# Mutations in a minibinder against an Alteribacter HTH deoR-type domain-containing protein

Target, the HTH deoR-type domain-containing protein from Alteribacter: MLPDQRKKQILDWLEKENQLRVTDLSKRLGVSEMTVYRDIQQLTESGELVRTSRGVSKKTSSSSEMAGRGSCTYCHKPNAGRQQIQLIDENNHVEHLCCAHCGILRYDDLQNGVSQFICKDFLTDTTISAKMAYFLIGADPVMQCCQPQVIPFASKDQAVKFQKGFGGSLYTLAEAIDELNSQMNVSGCCKKH

Starting minibinder: SKEEAKEFAEGFPLPFSMMGLQFVDYYFEKDPKKKEQIFEEFKENTSDKDLINLFESLIKRYN

Here is the predicted structure of the unmutated complex.
């Protein structure tokens, strides 16, 4: 099958099935996973599909929801990353934060004024409540805008697997609040609130 | 083993599973020139800086 025909076949399947995994495409097409990955990259670069937490899908208006959300209400850096941290108060006013580090510290600052604390699983981009999430602090490659880096996960099992590869320590929301405040007190935190 | 490492990597969702599978190929390759080719090809086929940083971190930990 020619590469252009293969890419067209991938798009035809995605139109009918909405989303497919690389391993599924590899099996259907009878090609290596790297070959499928290259096809996906080319289709992504041409604007014909977007990568999602569960695989790939055709580009839709829903992908625009990842556009910038102004500035972080805690550190004031632009909210340009794919992490979407939201704090929602009792009056449905929404604050947007650049990463889980800032989200947790802002959440702690607001005390009982927050009705919902929303983050995204790092591996799948699935929206989760921070109250149910697991937070990895101290992982090796710095990928987030603020330090110490905090990476949220929906699944404890996947968080443990990620930790085995990249280090750090895992915390619940309550523990992460305590850990971040402890580091601020010991290190003379670079940020005043 | 290589098979166990690939099973572990496939436990992650895309694109992290593909990065992991490529790293397994990197780790078990004995020829230094071929190891470098695997990494360069991965970088050429990956626009995501987070994946490149994660791959590099694994090199430091396991190489």
């Amino acid at each position: 099958m020619l590469p252009d025909q293969r890419k067209k076949q991938i798009l035809d399947w995605l139109e009918k099935e909405n989303q497919l995994r690389v391993t599924d495409l590899s099996k259907r097409l009878g090609v290596s996973e790297m070959t499928v990955y290259r096809d996906i990259q080319q289709l992504t670069e041409s604007g014909e599909l977007v990568r999602t937490s569960r695989g790939v899908s055709k580009k839709t208006s829903s992908s625009s929801e990842m556009a910038g959300r102004g500035s972080c209400t805690y550190c004031h850096k632009p909210n340009a990353g794919r992490q979407q941290i939201q704090l929602i108060d009792e009056n449905n006013h929404v604050e947007h934060l650049c990463c889980a580090h800032c989200g947790i510290l802002r959440y702690d600052d607001l005390q009982n004024g927050v009705s919902q604390f929303i983050c995204k699983d790092f591996l799948t981009d699935t929206t989760i409540s921070a109250k149910m999430a697991y937070f990895l602090i101290g992982a090796d490659p710095v990928m987030q805008c603020c330090q110490p880096q905090v990476i949220p996960f929906a699944s404890k099992d996947q968080a443990v697997k990620f930790q085995k590869g990249f280090g750090g320590s895992l915390y619940t929301l309550a523990e992460a609040i305590d850990e971040l405040n402890s580091q601020m007190n010991v290190s003379g935190c670079c940020k005043k609130h | 083993s290589k098979e166990e490492a690939k099973e572990f990597a496939e436990g992650f969702p895309l694109p992290f599973s593909m990065m992991g599978l490529q790293f397994v190929d990197y780790y078990f390759e004995k020829d230094p020139k071929k190891k470098e080719q695997i990494f360069e090809e991965f970088k050429e086929n990956t626009s995501d800086k987070d994946l490149i940083n994660l791959f590099e971190s694994l090199i430091k930990r396991y190489n």

All structures and binding outcomes here come from computational prediction, not from measurement.

## Trial 1: L54F

L54F leaves predicted affinity essentially unchanged. Leu54, in the binder's fourth helix, rests against a hydrophobic patch formed by target Pro141, Met143, Phe162 and Phe166. Phenylalanine keeps these contacts and also reaches target Phe122, but the pose shifts. Binder Phe8 and Gly11 gain contacts while Met18 and Ser57 lose some, so the changes may cancel out. The starting design remains the running best.

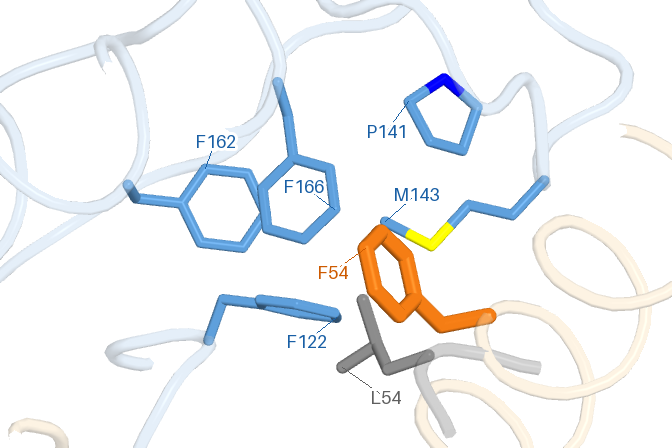
L54F among target Phe122, Pro141, Met143, Phe162 and Phe166, with the old side chain in gray, the new one in orange and target residues in blue. Only one of the repeated predictions is pictured each time, with dashes for its possible hydrogen bonds; the description keeps to bonds found in a majority of the models.

## Trial 2: P13I

With P13I, predicted affinity decreases sharply. Pro13 lies in the loop after the binder's first helix, against target Leu123 and Thr124. The isoleucine variant cannot be placed on the target with confidence. Both residues are nonpolar, so proline's compact ring or its restraint of the backbone is probably what matters. Pro13 stays.

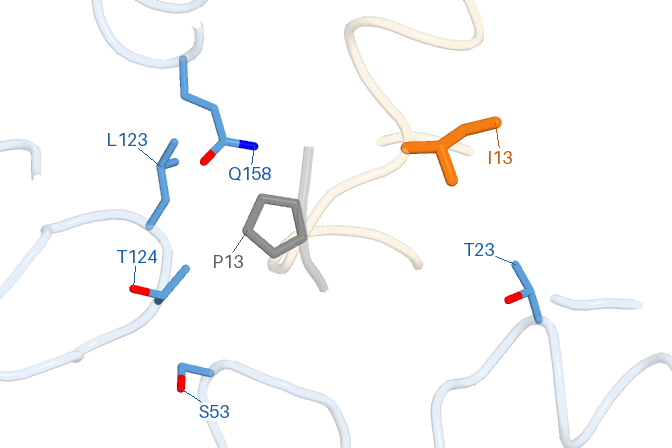
P13I laid onto the earlier design's pose, near target Thr23, Ser53, Leu123, Thr124 and Gln158.

## Trial 3: P13Y and L54Y

Together, P13Y and L54Y underperform badly in silico. No reliable complex is predicted. Tyr13 removes the proline that meets target Leu123 and Thr124, while Tyr54 brings a hydroxyl to the hydrophobic patch around target Phe162 and Phe166. Given the previous trial, losing the proline could be enough, but the two effects cannot be separated. Neither mutation is kept.

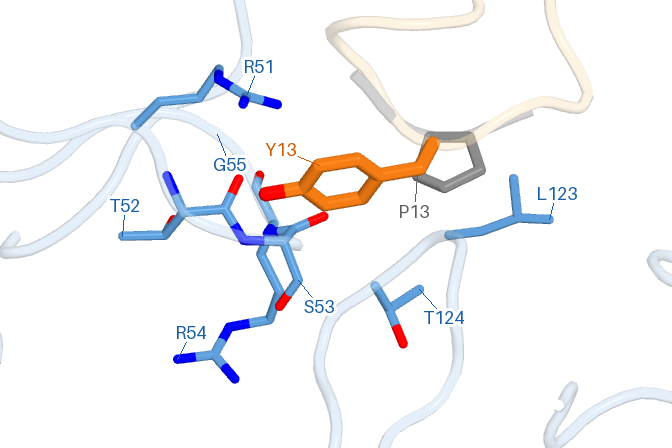
P13Y laid onto the earlier design's pose, near target Arg51 to Gly55, Leu123 and Thr124.

## Trial 4: F8W

Predicted affinity increases with F8W. Phe8, in the binder's first helix, lies against target Lys161. Tryptophan instead hydrogen bonds to that residue's backbone and covers Gly165 and Phe166 of the same target helix. The indole plausibly suits this site because it combines an NH donor with a broad ring that can lie close to a glycine, where no side chain is in the way. This variant becomes the running best.

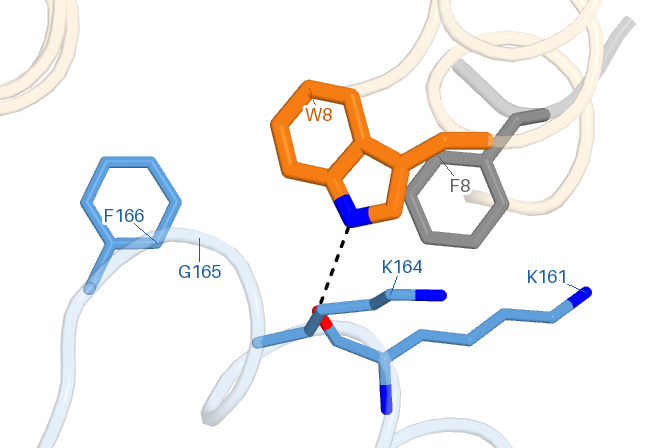
F8W beside target Lys161, Lys164, Gly165 and Phe166.

## Trial 5: F12Q and S47V

The predicted effect of F12Q with S47V is strongly negative. In the running best, binder loop residue Phe12 contacts target Leu123, Lys161 and Phe162, whereas Ser47, in another binder loop, only grazes target Gln41 and Glu45. The double mutant has no dependable pose. Replacing a well-packed ring with a polar amide is the likelier cause, although neither change is tested alone. Both are discarded.

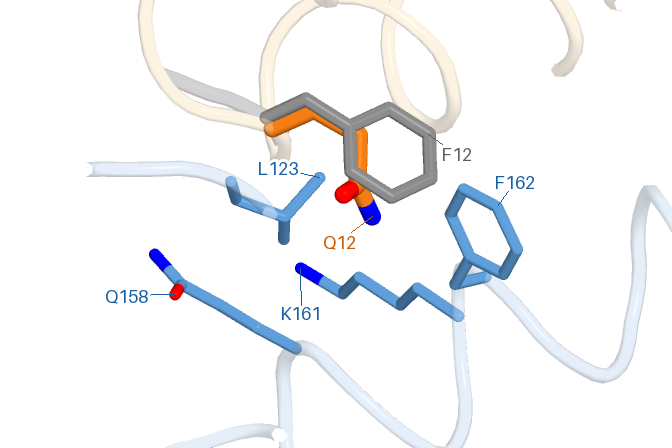
F12Q with target Leu123, Gln158, Lys161 and Phe162.

## Trial 6: P15D and L54E

The variant carrying P15D and L54E is far inferior by the score. Pro15, at the start of the binder's second helix, touches target Tyr37 in the running best, and Leu54 occupies the hydrophobic patch. With both made acidic, the binding mode becomes uncertain. Burying a carboxylate among target Pro141, Met143, Phe162 and Phe166 is expected to be costly, but the loss of Pro15 may contribute too. The running best is unchanged.

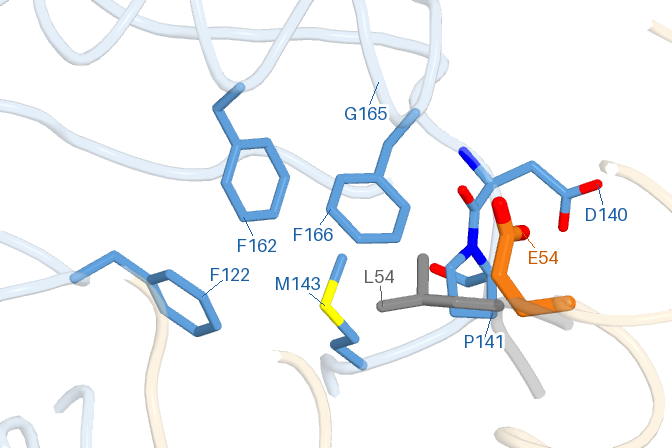
L54E with target Phe122, Asp140, Pro141, Met143, Phe162, Gly165 and Phe166.

## Trial 7: L58M

Predicted affinity is lower with L58M. Leu58, one turn along the binder's fourth helix from Leu54, sits against target Gly165 and Phe166. Methionine retains only the Phe166 contact, which suggests that branched leucine covers this shallow surface better than a flexible, linear chain. Leu58 is retained.

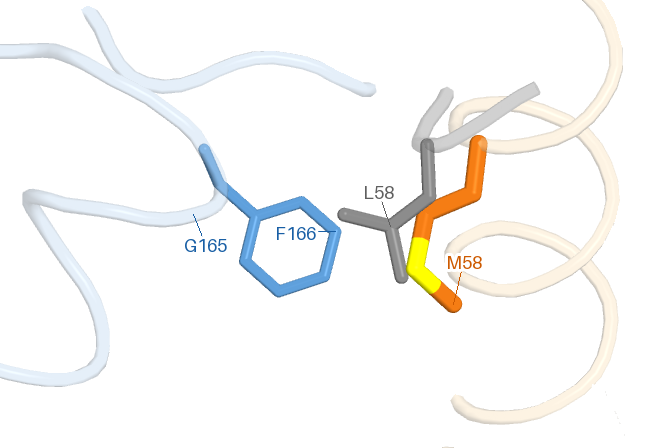
L58M next to target Gly165 and Phe166.

## Trial 8: P13I

P13I, now made in the design carrying Trp8, again causes a large decrease in predicted affinity. The fit of binder Pro13 against target Leu123 and Thr124 gives way to a complex that cannot be modelled reliably. The added contacts of Trp8 apparently do not compensate for losing the proline, and the mutation is dropped.

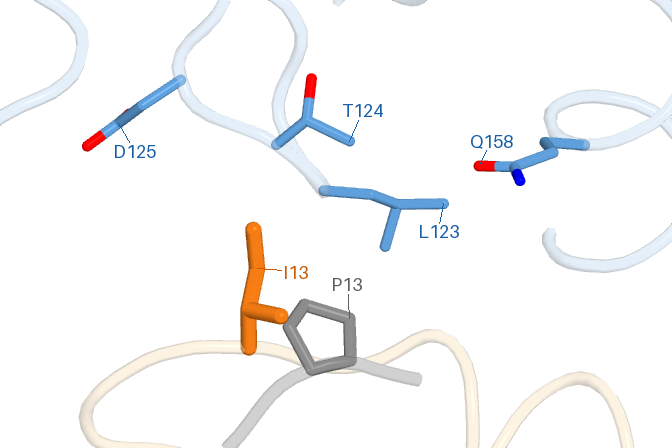
P13I with target Leu123, Thr124, Asp125 and Gln158.

## Trial 9: F12W and L58M

Combining F12W with L58M gives much lower predicted affinity. Binder Phe12 normally fits among target Leu123, Lys161 and Phe162, and Leu58 covers target Gly165 and Phe166, but this variant finds no convincing pose. L58M alone has a milder effect, so F12W probably adds to the loss, perhaps because the indole is too bulky for the space. Neither is carried forward.

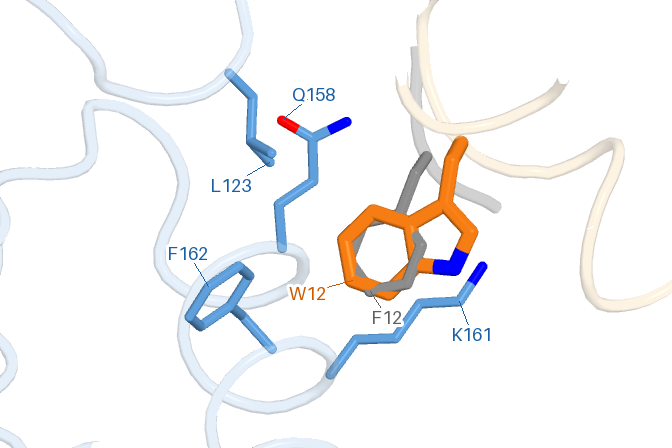
F12W beside target Leu123, Gln158, Lys161 and Phe162.

## Trial 10: W8Q

W8Q underperforms the running best in silico by a wide margin. Binder Trp8 hydrogen bonds to the backbone of target Lys161 and lies over Gly165 and Phe166, whereas glutamine makes no persistent contact with the target. Glutamine can also donate a hydrogen bond, so a donor alone seems insufficient without the aromatic surface that tryptophan and phenylalanine provide. Trp8 stays.

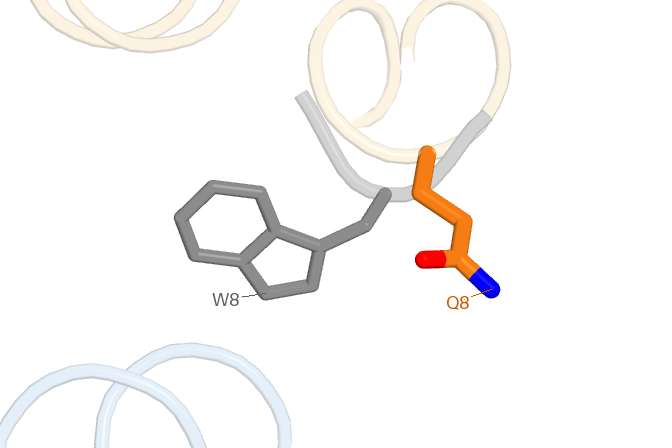
W8Q, with the old binder laid onto the new pose and no target residue close enough to be drawn.

## Trial 11: D48E and Y62H

The predicted effect of D48E with Y62H is neutral. Binder loop position 48 does not consistently touch the target as either acid. Tyr62, near the end of the binder's fourth helix, hydrogen bonds to the backbone of target Lys164, while histidine only brushes Gly165. Binder Pro15 also loses its contact with target Tyr37. These interactions therefore appear to be of minor importance, and the running best stands.

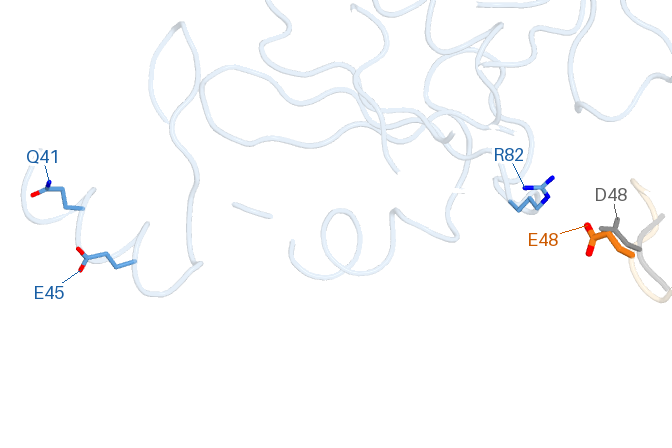
D48E with target Gln41, Glu45 and Arg82.

## Trial 12: F16Q

F16Q is inferior to the running best by the score. Phe16, in the binder's second helix, contacts the target loop residues Phe122 and Leu123, and glutamine keeps only Leu123. In the fourth helix, binder Asp50 loses target Met143, and Asn53 and Leu54 lose target Pro141. New contacts, including a salt bridge from binder Arg61 to target Asp140, apparently do not make up for the lost packing. Phe16 is kept.

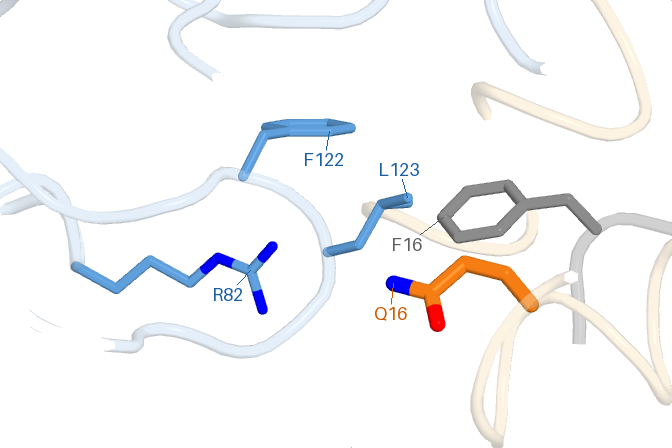
F16Q near target Arg82, Phe122 and Leu123.

## Trial 13: M18Y and D50E

The pair M18Y and D50E outperforms the running best in silico. Met18, in the binder's second helix, touches target Met34, while Tyr18 has no consistent partner in this model. In the fourth helix, Glu50 preserves the salt bridge to target Arg82 and the Met143 contact made by Asp50, and adds packing against target Phe122. Its extra methylene offers a plausible explanation, but neither mutation is tested alone. Both enter the running best.

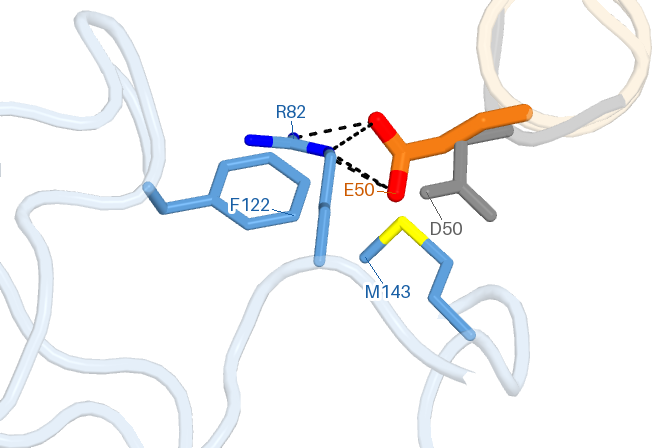
D50E with target Arg82, Phe122 and Met143.

## Trial 14: F16L

Predicted affinity decreases with F16L. Leucine at binder position 16 exchanges the contacts with target Phe122 and Leu123 for one with Phe162, and binder Glu50 loses Phe122 as well. Both glutamine and leucine fail to engage Phe122, which suggests that this position needs the size and shape of the aromatic ring as well as hydrophobicity. The mutation is not retained.

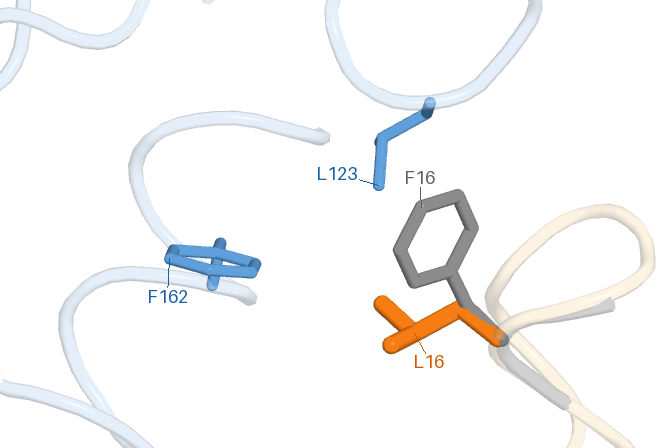
F16L near target Leu123 and Phe162, with the old binder laid onto the new pose.

## Trial 15: A5L

With A5L, predicted affinity is higher. Position 5 lies in the binder's first helix, and neither alanine nor leucine makes a lasting contact with the target, so the contacts do not explain the gain. Leucine might improve packing within the binder near Trp8, but this is speculation. The variant becomes the running best.

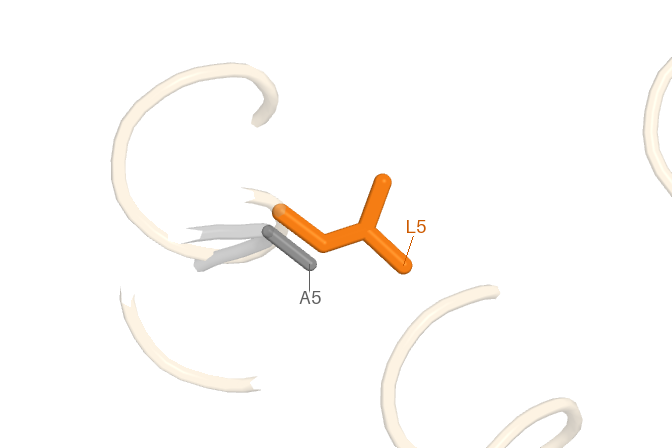
A5L, with the old binder laid onto the new pose and no target residue near enough to be drawn.

## Final design

The best design overall carries A5L, F8W, M18Y and D50E. It is far superior to the starting design by the score, and its interface is predicted with confidence.

Final sequence: SKEELKEWAEGFPLPFSYMGLQFVDYYFEKDPKKKEQIFEEFKENTSDKELINLFESLIKRYN

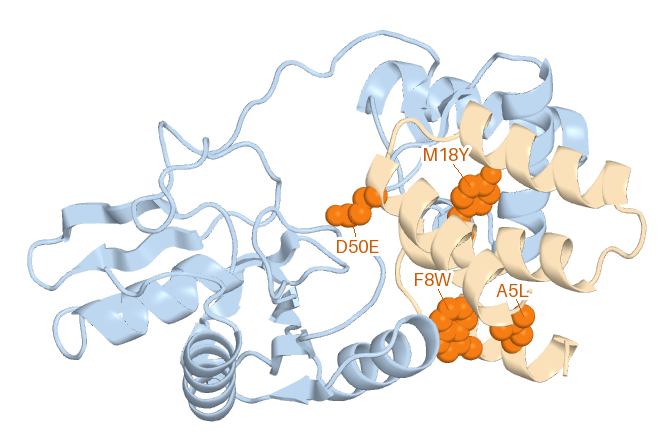
The whole final complex, with the target in pale blue, the binder in pale orange and side chains that differ from the start as orange spheres.

## What the predictions favor against this target

The predictions favor close nonpolar packing on the target helix spanning Lys161 to Phe166 and on the loops bearing Phe122, Leu123, Pro141 and Met143. The binder does best with tryptophan at position 8, which adds a hydrogen bond to the target backbone, and with phenylalanine at 12, proline at 13 and phenylalanine at 16, all meeting target Leu123. In the fourth helix, position 54 accepts leucine or phenylalanine, and position 58 prefers leucine to methionine.

Charged residues border this core, with binder Glu50 pairing with target Arg82 and binder Arg61 with target Asp140. Glu50 is favored jointly with Tyr18, which contacts target Tyr37 in the final model. Leu5 is favored without a direct contact, and positions 48 and 62 appear tolerant.

The predictions argue against replacing Pro13, placing glutamine at 8 or 16, or reducing Phe16 to leucine. Glutamine or tryptophan at 12 and tyrosine or glutamate at 54 also look unfavorable, although that evidence comes only from double mutants.